The target is the DUF4283 domain-containing protein from Buddleja alternifolia.

Target sequence: MRVLKSNPDFDPKDESPILPIWIKVLGLKPYWFHRQFLFHVASLIGKPLKLDEATTEIANPVMARICVEINILERLQQEIPVQVGDKICTLKIQYEGIS

Starting nanobody (VHH), numbered sequentially along the chain: QVQLVESGGGLVQAGGSLRLSCAVSGRTSSIGLMGWFRQAPGKEREFVAGIRWSGRSSYVADSAKGRFTISRDNAKNSVYLQMDSLKPEDTALYYCAAAPPREFFGVASPRVYDYWGQGTQVTVSS

Co-folded model of the target and the binder:
């Protein structure tokens, strides 16, 4: 009898595209480097999880590093305009591990 | 308590220009930020540009940067969107929106705008 079974069956693995991703936020003014403000900025991108401890310890930081839960299959914002006081500022977003 | 009325939309050929106007009436002390949004059929509402009611600061989204200019006429309680070098992709219903004075918020998020106009259609033919 010549009937052969096909190759081994694989259960498909469903992997969620919602992942914790570290982001770098640039364009911040030095006095905005506190947790409430940084988490609010991160919430415009995804679900904020935690702040890189080094970010809050730097006396004159130029960027903040924040872990955010993000759906990587959706459009990833490269800039976000935010109103701070009487100005509209542009924040640049870099996603670690994603080109 | 705030009413927004857009005008200036229409049909224009690619490469052409239009100037949209947003007339603001009512309690303007309730306004801190004005925005222009657009919605193409089957798409979500997209931020185009924003300007502080004071006129001191503005932002134009990347999709329109270099082509669109937002401005405010202090005397007329009006906000304008000058649209140059129009493309078929700019075809959409354009909305003017207003947000109250606040210390901080994401300018491009429709959720932060309390007042909306009815929209004016812009159609760019190829």
């Amino acid at each position: 009898m010549r009937v052969l079974k096909s190759n081994p069956d694989f259960d498909p693995k469903d992997e969620s595209p919602i992942l914790p991703i570290w982001i770098k936020v640039l364009g911040l003014k030095p006095y905005w480097f506190h947790r409430q403000f940084l988490f609010h900025v991160a919430s415009l991108i995804g679900k904020p999880l935690k702040l890189d401890e080094a970010t809050t310890e730097i006396a004159n930081p130029v960027m903040a590093r924040i872990c955010v839960e993000i759906n990587i299959l959706e459009r990833l914002q490269q800039e976000i305009p935010v109103q701070v006081g009487d100005k509209i500022c542009t924040l640049k977003i870099q996603y670690e591990g994603i080109s | 308590q705030v009413q927004l009325v857009e005008s200036g939309g229409g049909l224009v050929q690619a490469g052409g220009s239009l100037r949209l106007s947003c007339a603001v009436s009512g309690r303007t002390s309730s306004i801190g930020l004005m925005g222009w949004f657009r919605q193409a059929p089957g798409k979500e509402r997209e931020f185009v540009a924003g300007i502080r009611w004071s006129g001191r600061s503005s932002y134009v989204a990347d999709s329109a940067k270099g082509r669109f200019t937002i401005s405010r006429d202090n005397a007329k309680n009006s906000v304008y969107l000058q649209m140059d070098s129009l493309k078929p992709e700019d075809t959409a219903l354009y909305y003017c929106a207003a947000a109250p004075p606040r210390e901080f918020f994401g300018v491009a998020s429709p959720r932060v705008y309390d007042y909306w106009g009815q929209g004016t259609q812009v159609t760019v033919s190829s």

All structures and binding outcomes described here are computed predictions, with no affinity measurements to back them.

The first variant, Ser57→Trp in the binder's CDR2, scores below the starting design, which remains the reference. Ser57 lies against target Lys87 and hydrogen-bonds to the backbone of target Ile88. The tryptophan variant cannot be placed reliably on the target, so its contacts are unknown, but an indole is probably too large for a site so close to the target's main chain.

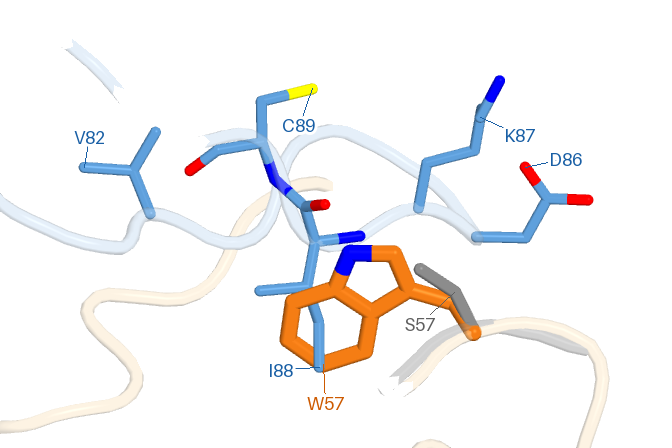
Ser57→Trp laid onto the earlier design's pose near target Asp86, Lys87 and Ile88, with the old side chain gray, the new one orange and the target's residues blue. Only one of the repeated predictions is pictured each time, with dashes for its possible hydrogen bonds; the discussion ignores those that don't recur across predictions.

Val107→Tyr, in CDR3, is predicted to destabilize the complex. Val107 makes a main-chain hydrogen bond with target Pro81 and nestles among target Pro81, Val82, Gln83 and Ile88. No trustworthy binding geometry emerges with tyrosine. A compact, β-branched valine suits pairing with a strand, and a long aromatic side chain may push the two backbones apart.

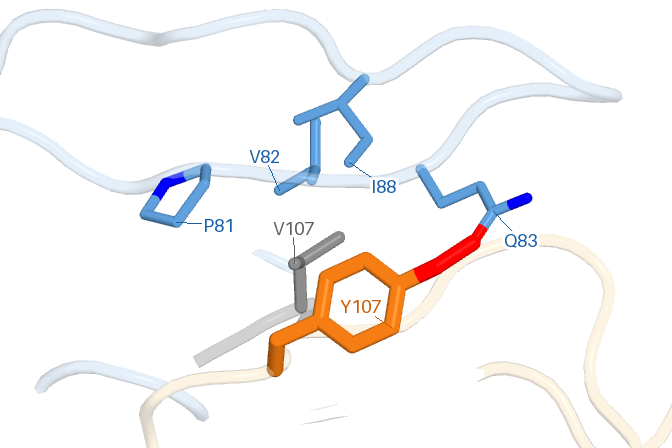
Val107→Tyr beside target Pro81, Val82, Gln83 and Ile88.

With Phe105→Met, also in CDR3, predicted affinity rises sharply, and this variant becomes the reference. Both residues form a backbone-to-backbone hydrogen bond with target Gln83 and rest against it, so the contacts do not explain the gain. One possibility is that a flexible side chain is easier to accommodate here than a rigid ring.

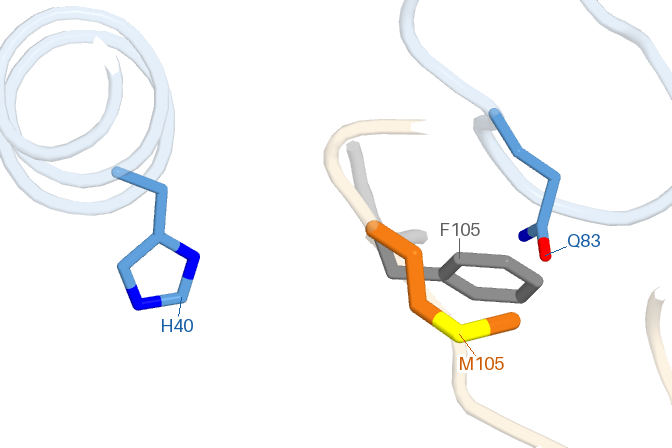
Phe105→Met with target His40 and Gln83.

Arg52→Ser + Met105→Leu scores above the reference, and both substitutions are carried forward. In CDR2, Arg52 reaches across target Gln83, Asp86 and Ile88, with a hydrogen bond to the glutamine and a salt bridge to the aspartate; serine hardly reaches any of them. Leu105 keeps the backbone bond to target Gln83 but no longer leans on that residue.

The surrounding contacts reorganize. Binder Gly32 and Leu33 in CDR1 now engage target Gln83, while the backbones of binder Arg102 and Glu103 release it, and binder Ser57 replaces Tyr59 against target Ile88. Removing the arginine may let CDR1 approach, although this pair alone cannot tell us which substitution matters.

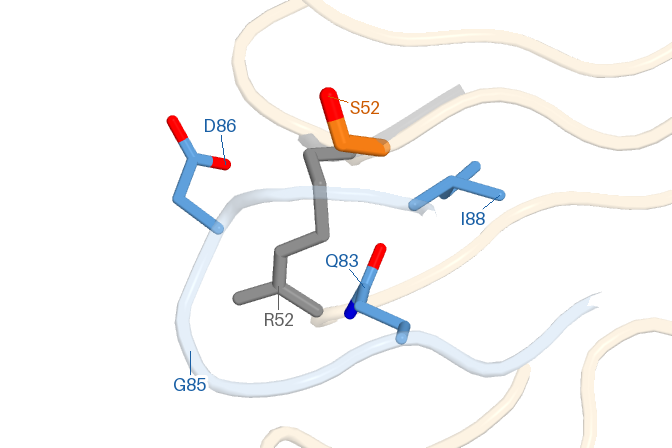
Arg52→Ser facing target Gln83, Asp86 and Ile88.

Ser52→Gly + Ser58→Gly, both in CDR2, is predicted to be tolerated without gain, so the reference keeps its serines. Both positions only graze the target near Ile88, before and after. Binder Ser54 loses a hydrogen bond to target Asp86, which suggests that this bond is worth little or that something else offsets it.

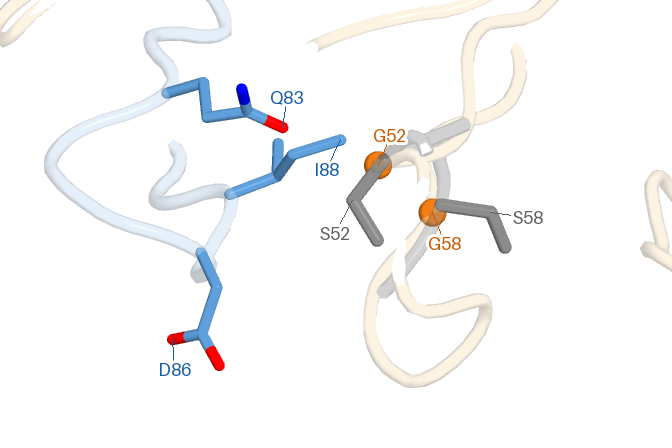
Ser52→Gly + Ser58→Gly near target Gln83, Asp86 and Ile88.

Arg56→Ser + Ser109→Thr scores about level with the reference and is not adopted. In CDR2, the salt bridge from Arg56 to target Asp86 gives way to serine hydrogen bonds with that aspartate's side chain and backbone. In CDR3, Thr109 makes fuller contact with target Leu44, and binder Arg111 gains a hydrogen bond to the backbone of target Ser43. A neutral polar partner for the aspartate seems adequate, though opposing effects of the two substitutions could be cancelling.

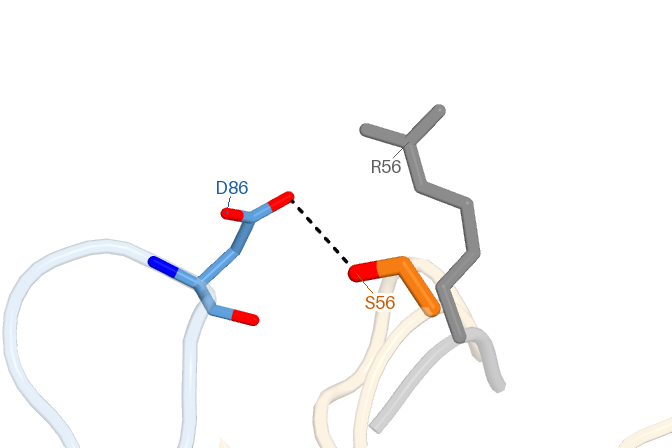
Arg56→Ser next to target Asp86.

Leu105→Ile + Gly106→Ile is predicted to stabilize the complex and becomes the reference. Ile105 preserves the main-chain bond to target Gln83. Gly106 has almost no contact with the target, whereas Ile106 reaches Phe37 and His40 on a target helix. Binder Phe104 shifts from target His40, Val41 and Leu44 toward Trp32, while binder Tyr59 meets target Glu79 and framework Lys65 forms a salt bridge with it. Covering the helix with an added hydrophobic side chain is a plausible source of the gain, but neither isoleucine is introduced alone.

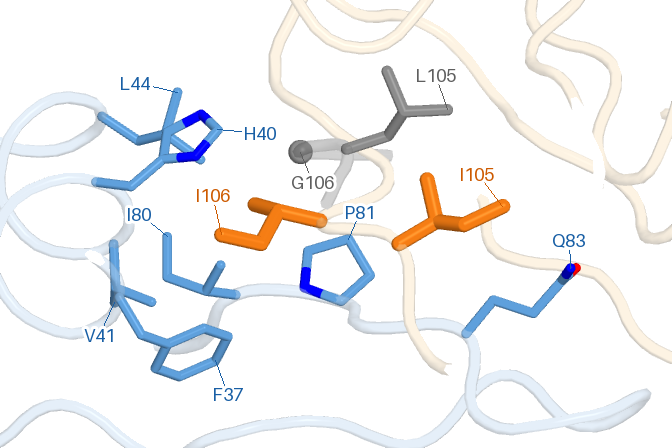
Leu105→Ile + Gly106→Ile among target Phe37, His40, Leu44, Pro81 and Gln83.

For Ile51→Met + Val107→Arg, predicted affinity falls steeply. In the reference, Ile51 of CDR2 only brushes target Ile88, while Val107 sits snugly on the target strand around Pro81. The variant has no dependable docked arrangement to inspect. Placing a long, charged side chain in that largely nonpolar site is the likelier problem, in line with the tyrosine result at 107, although Met51 may contribute.

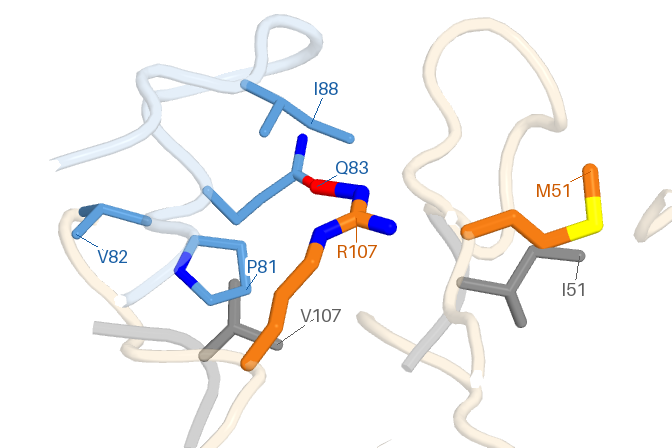
Ile51→Met + Val107→Arg with target Pro81, Val82, Gln83 and Ile88.

Phe104→Ile + Ser109→Trp, both in CDR3, is predicted to be severely damaging. Phe104 sits against an aromatic cluster formed by target Tyr31, Trp32 and Phe37, and isoleucine loses the tyrosine. Trp109 still touches target His40 and Leu44 but lacks the serine's hydrogen bond to the histidine, and binder Arg111 no longer lies against that ring. Poorer aromatic packing and a disturbed polar site could each account for part of the loss.

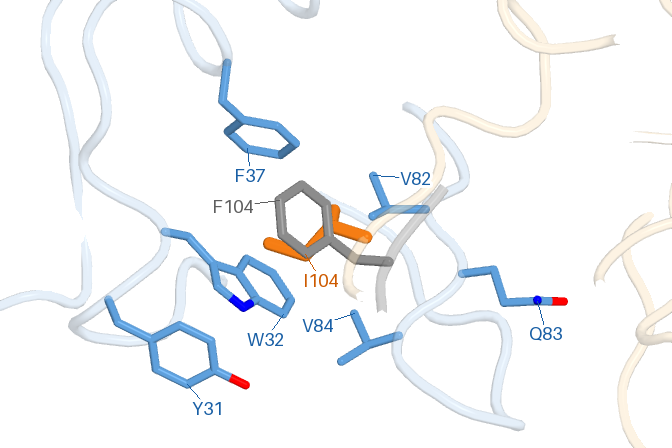
Phe104→Ile beside target Tyr31, Trp32 and Phe37.

Ser57→Val + Val112→His scores below the reference. Val57 contacts target Asp86, Lys87 and Ile88 but has no hydroxyl to bond with the Ile88 backbone. In CDR3, His112 comes to rest on target His40, which the valine scarcely reaches. Binder Arg56 and Phe104 gain contacts, while binder Tyr59, Val107 and Ala108 lose theirs with target Thr90, Ile88 and Pro81, respectively. The added packing may not repay the missing hydrogen bond and the looser fit along the strands.

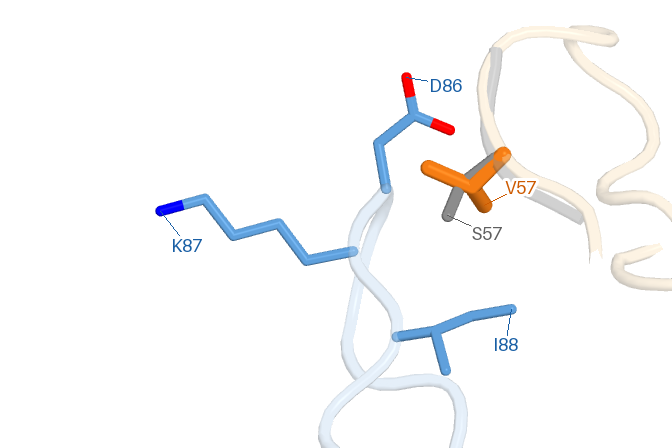
Ser57→Val against target Asp86, Lys87 and Ile88.

Ser52→Arg, a return to the starting residue, is predicted to destabilize the complex. The arginine recovers its hydrogen bond to target Gln83 and its salt bridge to target Asp86, and binder Phe47, Tyr59 and Arg102 also gain contacts. However, binder Gly32 and Leu33 lose their hold on Gln83. This single substitution shows that serine is favored over arginine here, probably because the long side chain competes with CDR1 for the same glutamine. A well-connected residue can still cost the interface as a whole.

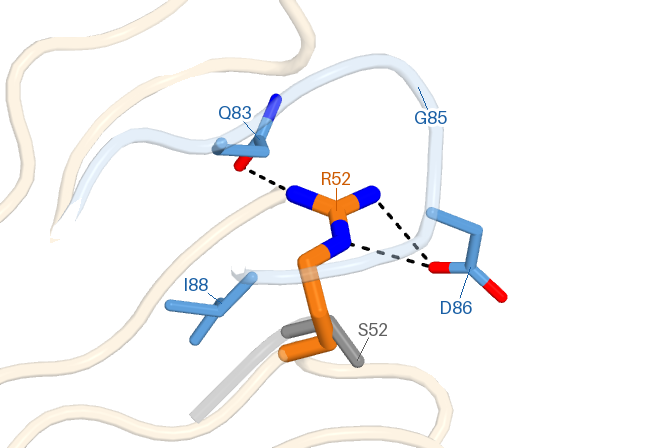
Ser52→Arg facing target Gln83, Asp86 and Ile88.

With Ser58→Met + Phe104→Tyr, predicted affinity falls. Position 58 stays at the fringe of the interface. Tyr104 keeps target Phe37 but leaves Tyr31 and Trp32, instead touching target Val82 and hydrogen-bonding to target His40. Binder Ser109 loses its contacts with that histidine, and binder Tyr59 its packing against target Glu79. The added hydroxyl may draw the ring out of the aromatic cluster and displace the serine, though an effect of Met58 cannot be excluded.

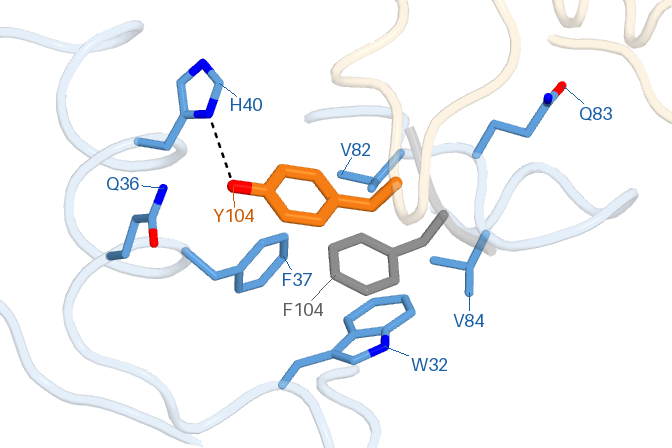
Phe104→Tyr among target Trp32, Phe37, His40 and Val82.

Gly32→Ala + Glu103→Lys leaves predicted affinity essentially unchanged, and the reference stands. Binder residue 32 bonds to target Gln83 through its backbone, which alanine does just as glycine does. In CDR3, Glu103 is only marginally in contact, while Lys103 lies along target Tyr31. Tolerance of a charge reversal suggests that charge matters little at this position.

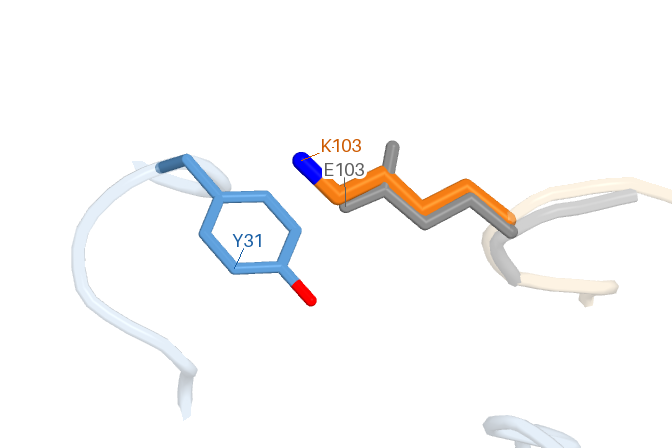
Glu103→Lys next to target Tyr31.

Arg111→His, in CDR3, scores far below the reference. Arg111 both hydrogen-bonds to target His40 and lies against it, whereas His111 makes no persistent contact with the target. With nothing else substituted, the loss belongs to this position. Histidine presumably lacks the reach that lets arginine bring its flat, hydrogen-bonding guanidinium group to the helix.

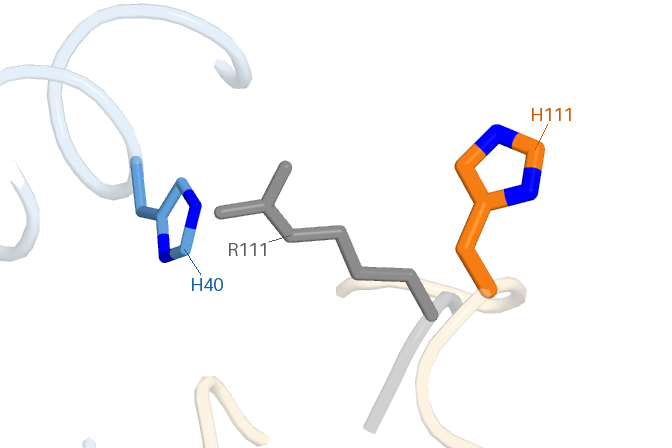
Arg111→His near target His40.

Ser109→Ala + Arg111→Ile is predicted to destabilize the complex greatly. Both side chains give up their hydrogen bonds to target His40: Ala109 retains only a glancing contact with target Leu44, and Ile111 has no lasting partner. Binder Ile106 also comes away from target Phe37, so these polar contacts may help seat the neighboring hydrophobic part of CDR3. Since replacing Arg111 alone is already very costly, the serine's share is uncertain.

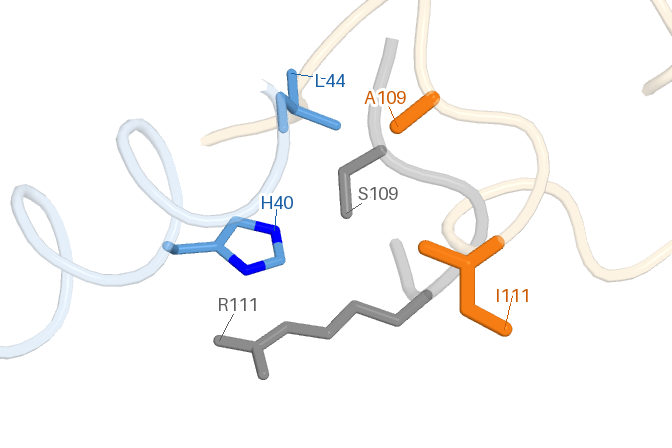
Ser109→Ala + Arg111→Ile with target His40 and Leu44.

Gly50→Phe + Ser57→Ile, both in CDR2, is predicted to be damaging. Phe50 gains contact with target Ile88, and Ile57 touches target Gln83, Asp86 and Ile88, but the serine's bond to the target backbone is gone. Binder Gly32 and Leu33 release target Gln83, and binder Ser54 releases target Asp86. The framework gains some packing but brings its Arg38 near the like-charged target Arg75. As with valine at 57, nonpolar bulk seems a poor exchange for well-placed hydrogen bonds.

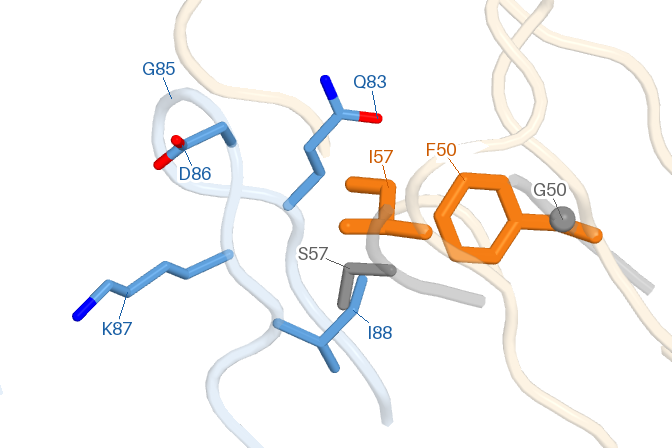
Gly50→Phe + Ser57→Ile near target Gln83, Asp86, Lys87 and Ile88.

Glu103→Asp + Ser109→Leu scores below the reference. Asp103 adds a main-chain hydrogen bond with target Gly85. Leu109 still contacts target His40 and Leu44, but its side chain cannot hydrogen-bond; binder Arg111 loses its packing against that histidine, and binder Ala108 leaves target Pro81. The resemblance to the Trp109 variant suggests that a large residue here crowds the arginine, although both observations come from paired substitutions.

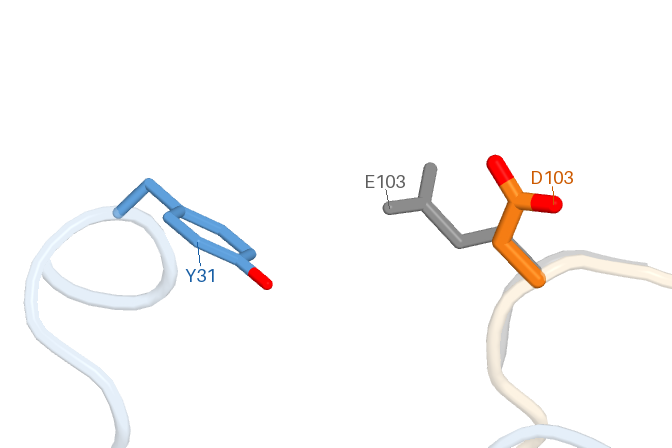
Glu103→Asp beside target Tyr31.

With Ile105→Tyr, predicted affinity falls. Tyr105 keeps the backbone bond to target Gln83 and adds packing against it, and binder Ser52 gains a hydrogen bond to target Asp86, so the contacts offer no evident reason for the decline. The result does agree with the earlier gain on replacing Phe105, and together they suggest that this position disfavors aromatic rings.

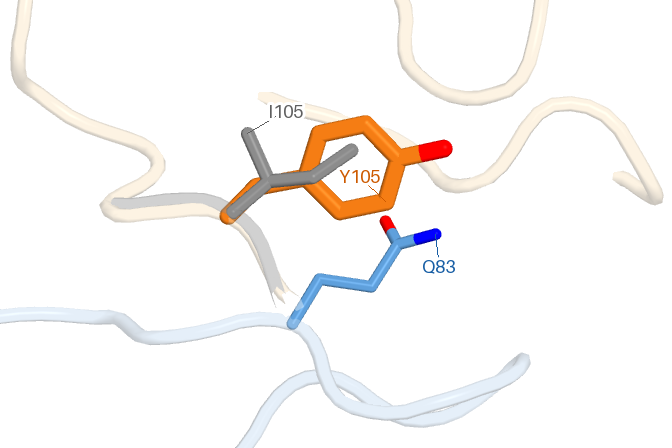
Ile105→Tyr next to target Gln83.

The best design overall is the reference carrying Arg52→Ser + Phe105→Ile + Gly106→Ile. It scores far above the starting nanobody, and its interface is predicted with confidence.

Final sequence: QVQLVESGGGLVQAGGSLRLSCAVSGRTSSIGLMGWFRQAPGKEREFVAGISWSGRSSYVADSAKGRFTISRDNAKNSVYLQMDSLKPEDTALYYCAAAPPREFIIVASPRVYDYWGQGTQVTVSS

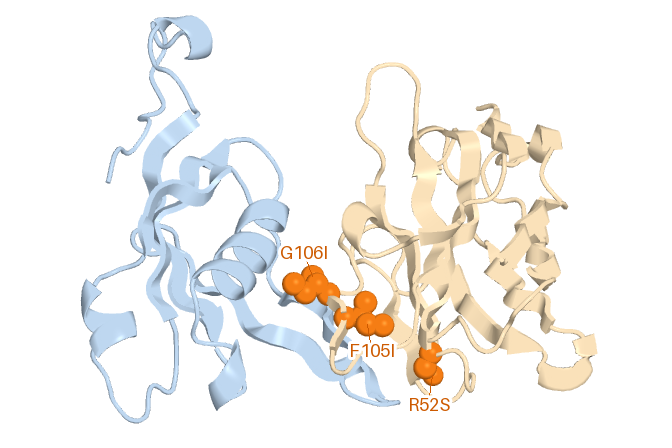
The whole final complex, with the target pale blue, the binder pale orange and the side chains that differ from the start shown as orange spheres.

The predictions favor a binder that engages both the target's strands, around Pro81, Gln83 and Ile88, and its helical surface from Tyr31 to Leu44. Along the strands, CDR3 pairs backbone to backbone through positions 105 and 107, preferring a nonaromatic hydrophobic residue at 105 and a compact valine at 107. In CDR2, serine at 57 supplies a hydrogen bond to the target's main chain, and a small residue at 52 appears to leave target Gln83 available to CDR1. At the edges, binder Arg56 and Lys65 complement target Asp86 and Glu79, although the charge at 56 seems dispensable.

On the helical surface, the favored arrangement has binder Phe104 in the aromatic cluster, binder Ile106 over target Phe37 and His40, and a small hydroxyl-bearing residue at 109. Binder Arg111, reaching target His40, has the clearest support from a single substitution on this side. The predictions argue against shortening that arginine, placing rings at 105, putting tyrosine or arginine at 107, restoring arginine at 52, or trading the serines at 57 and 109 for nonpolar side chains, even where doing so adds contacts.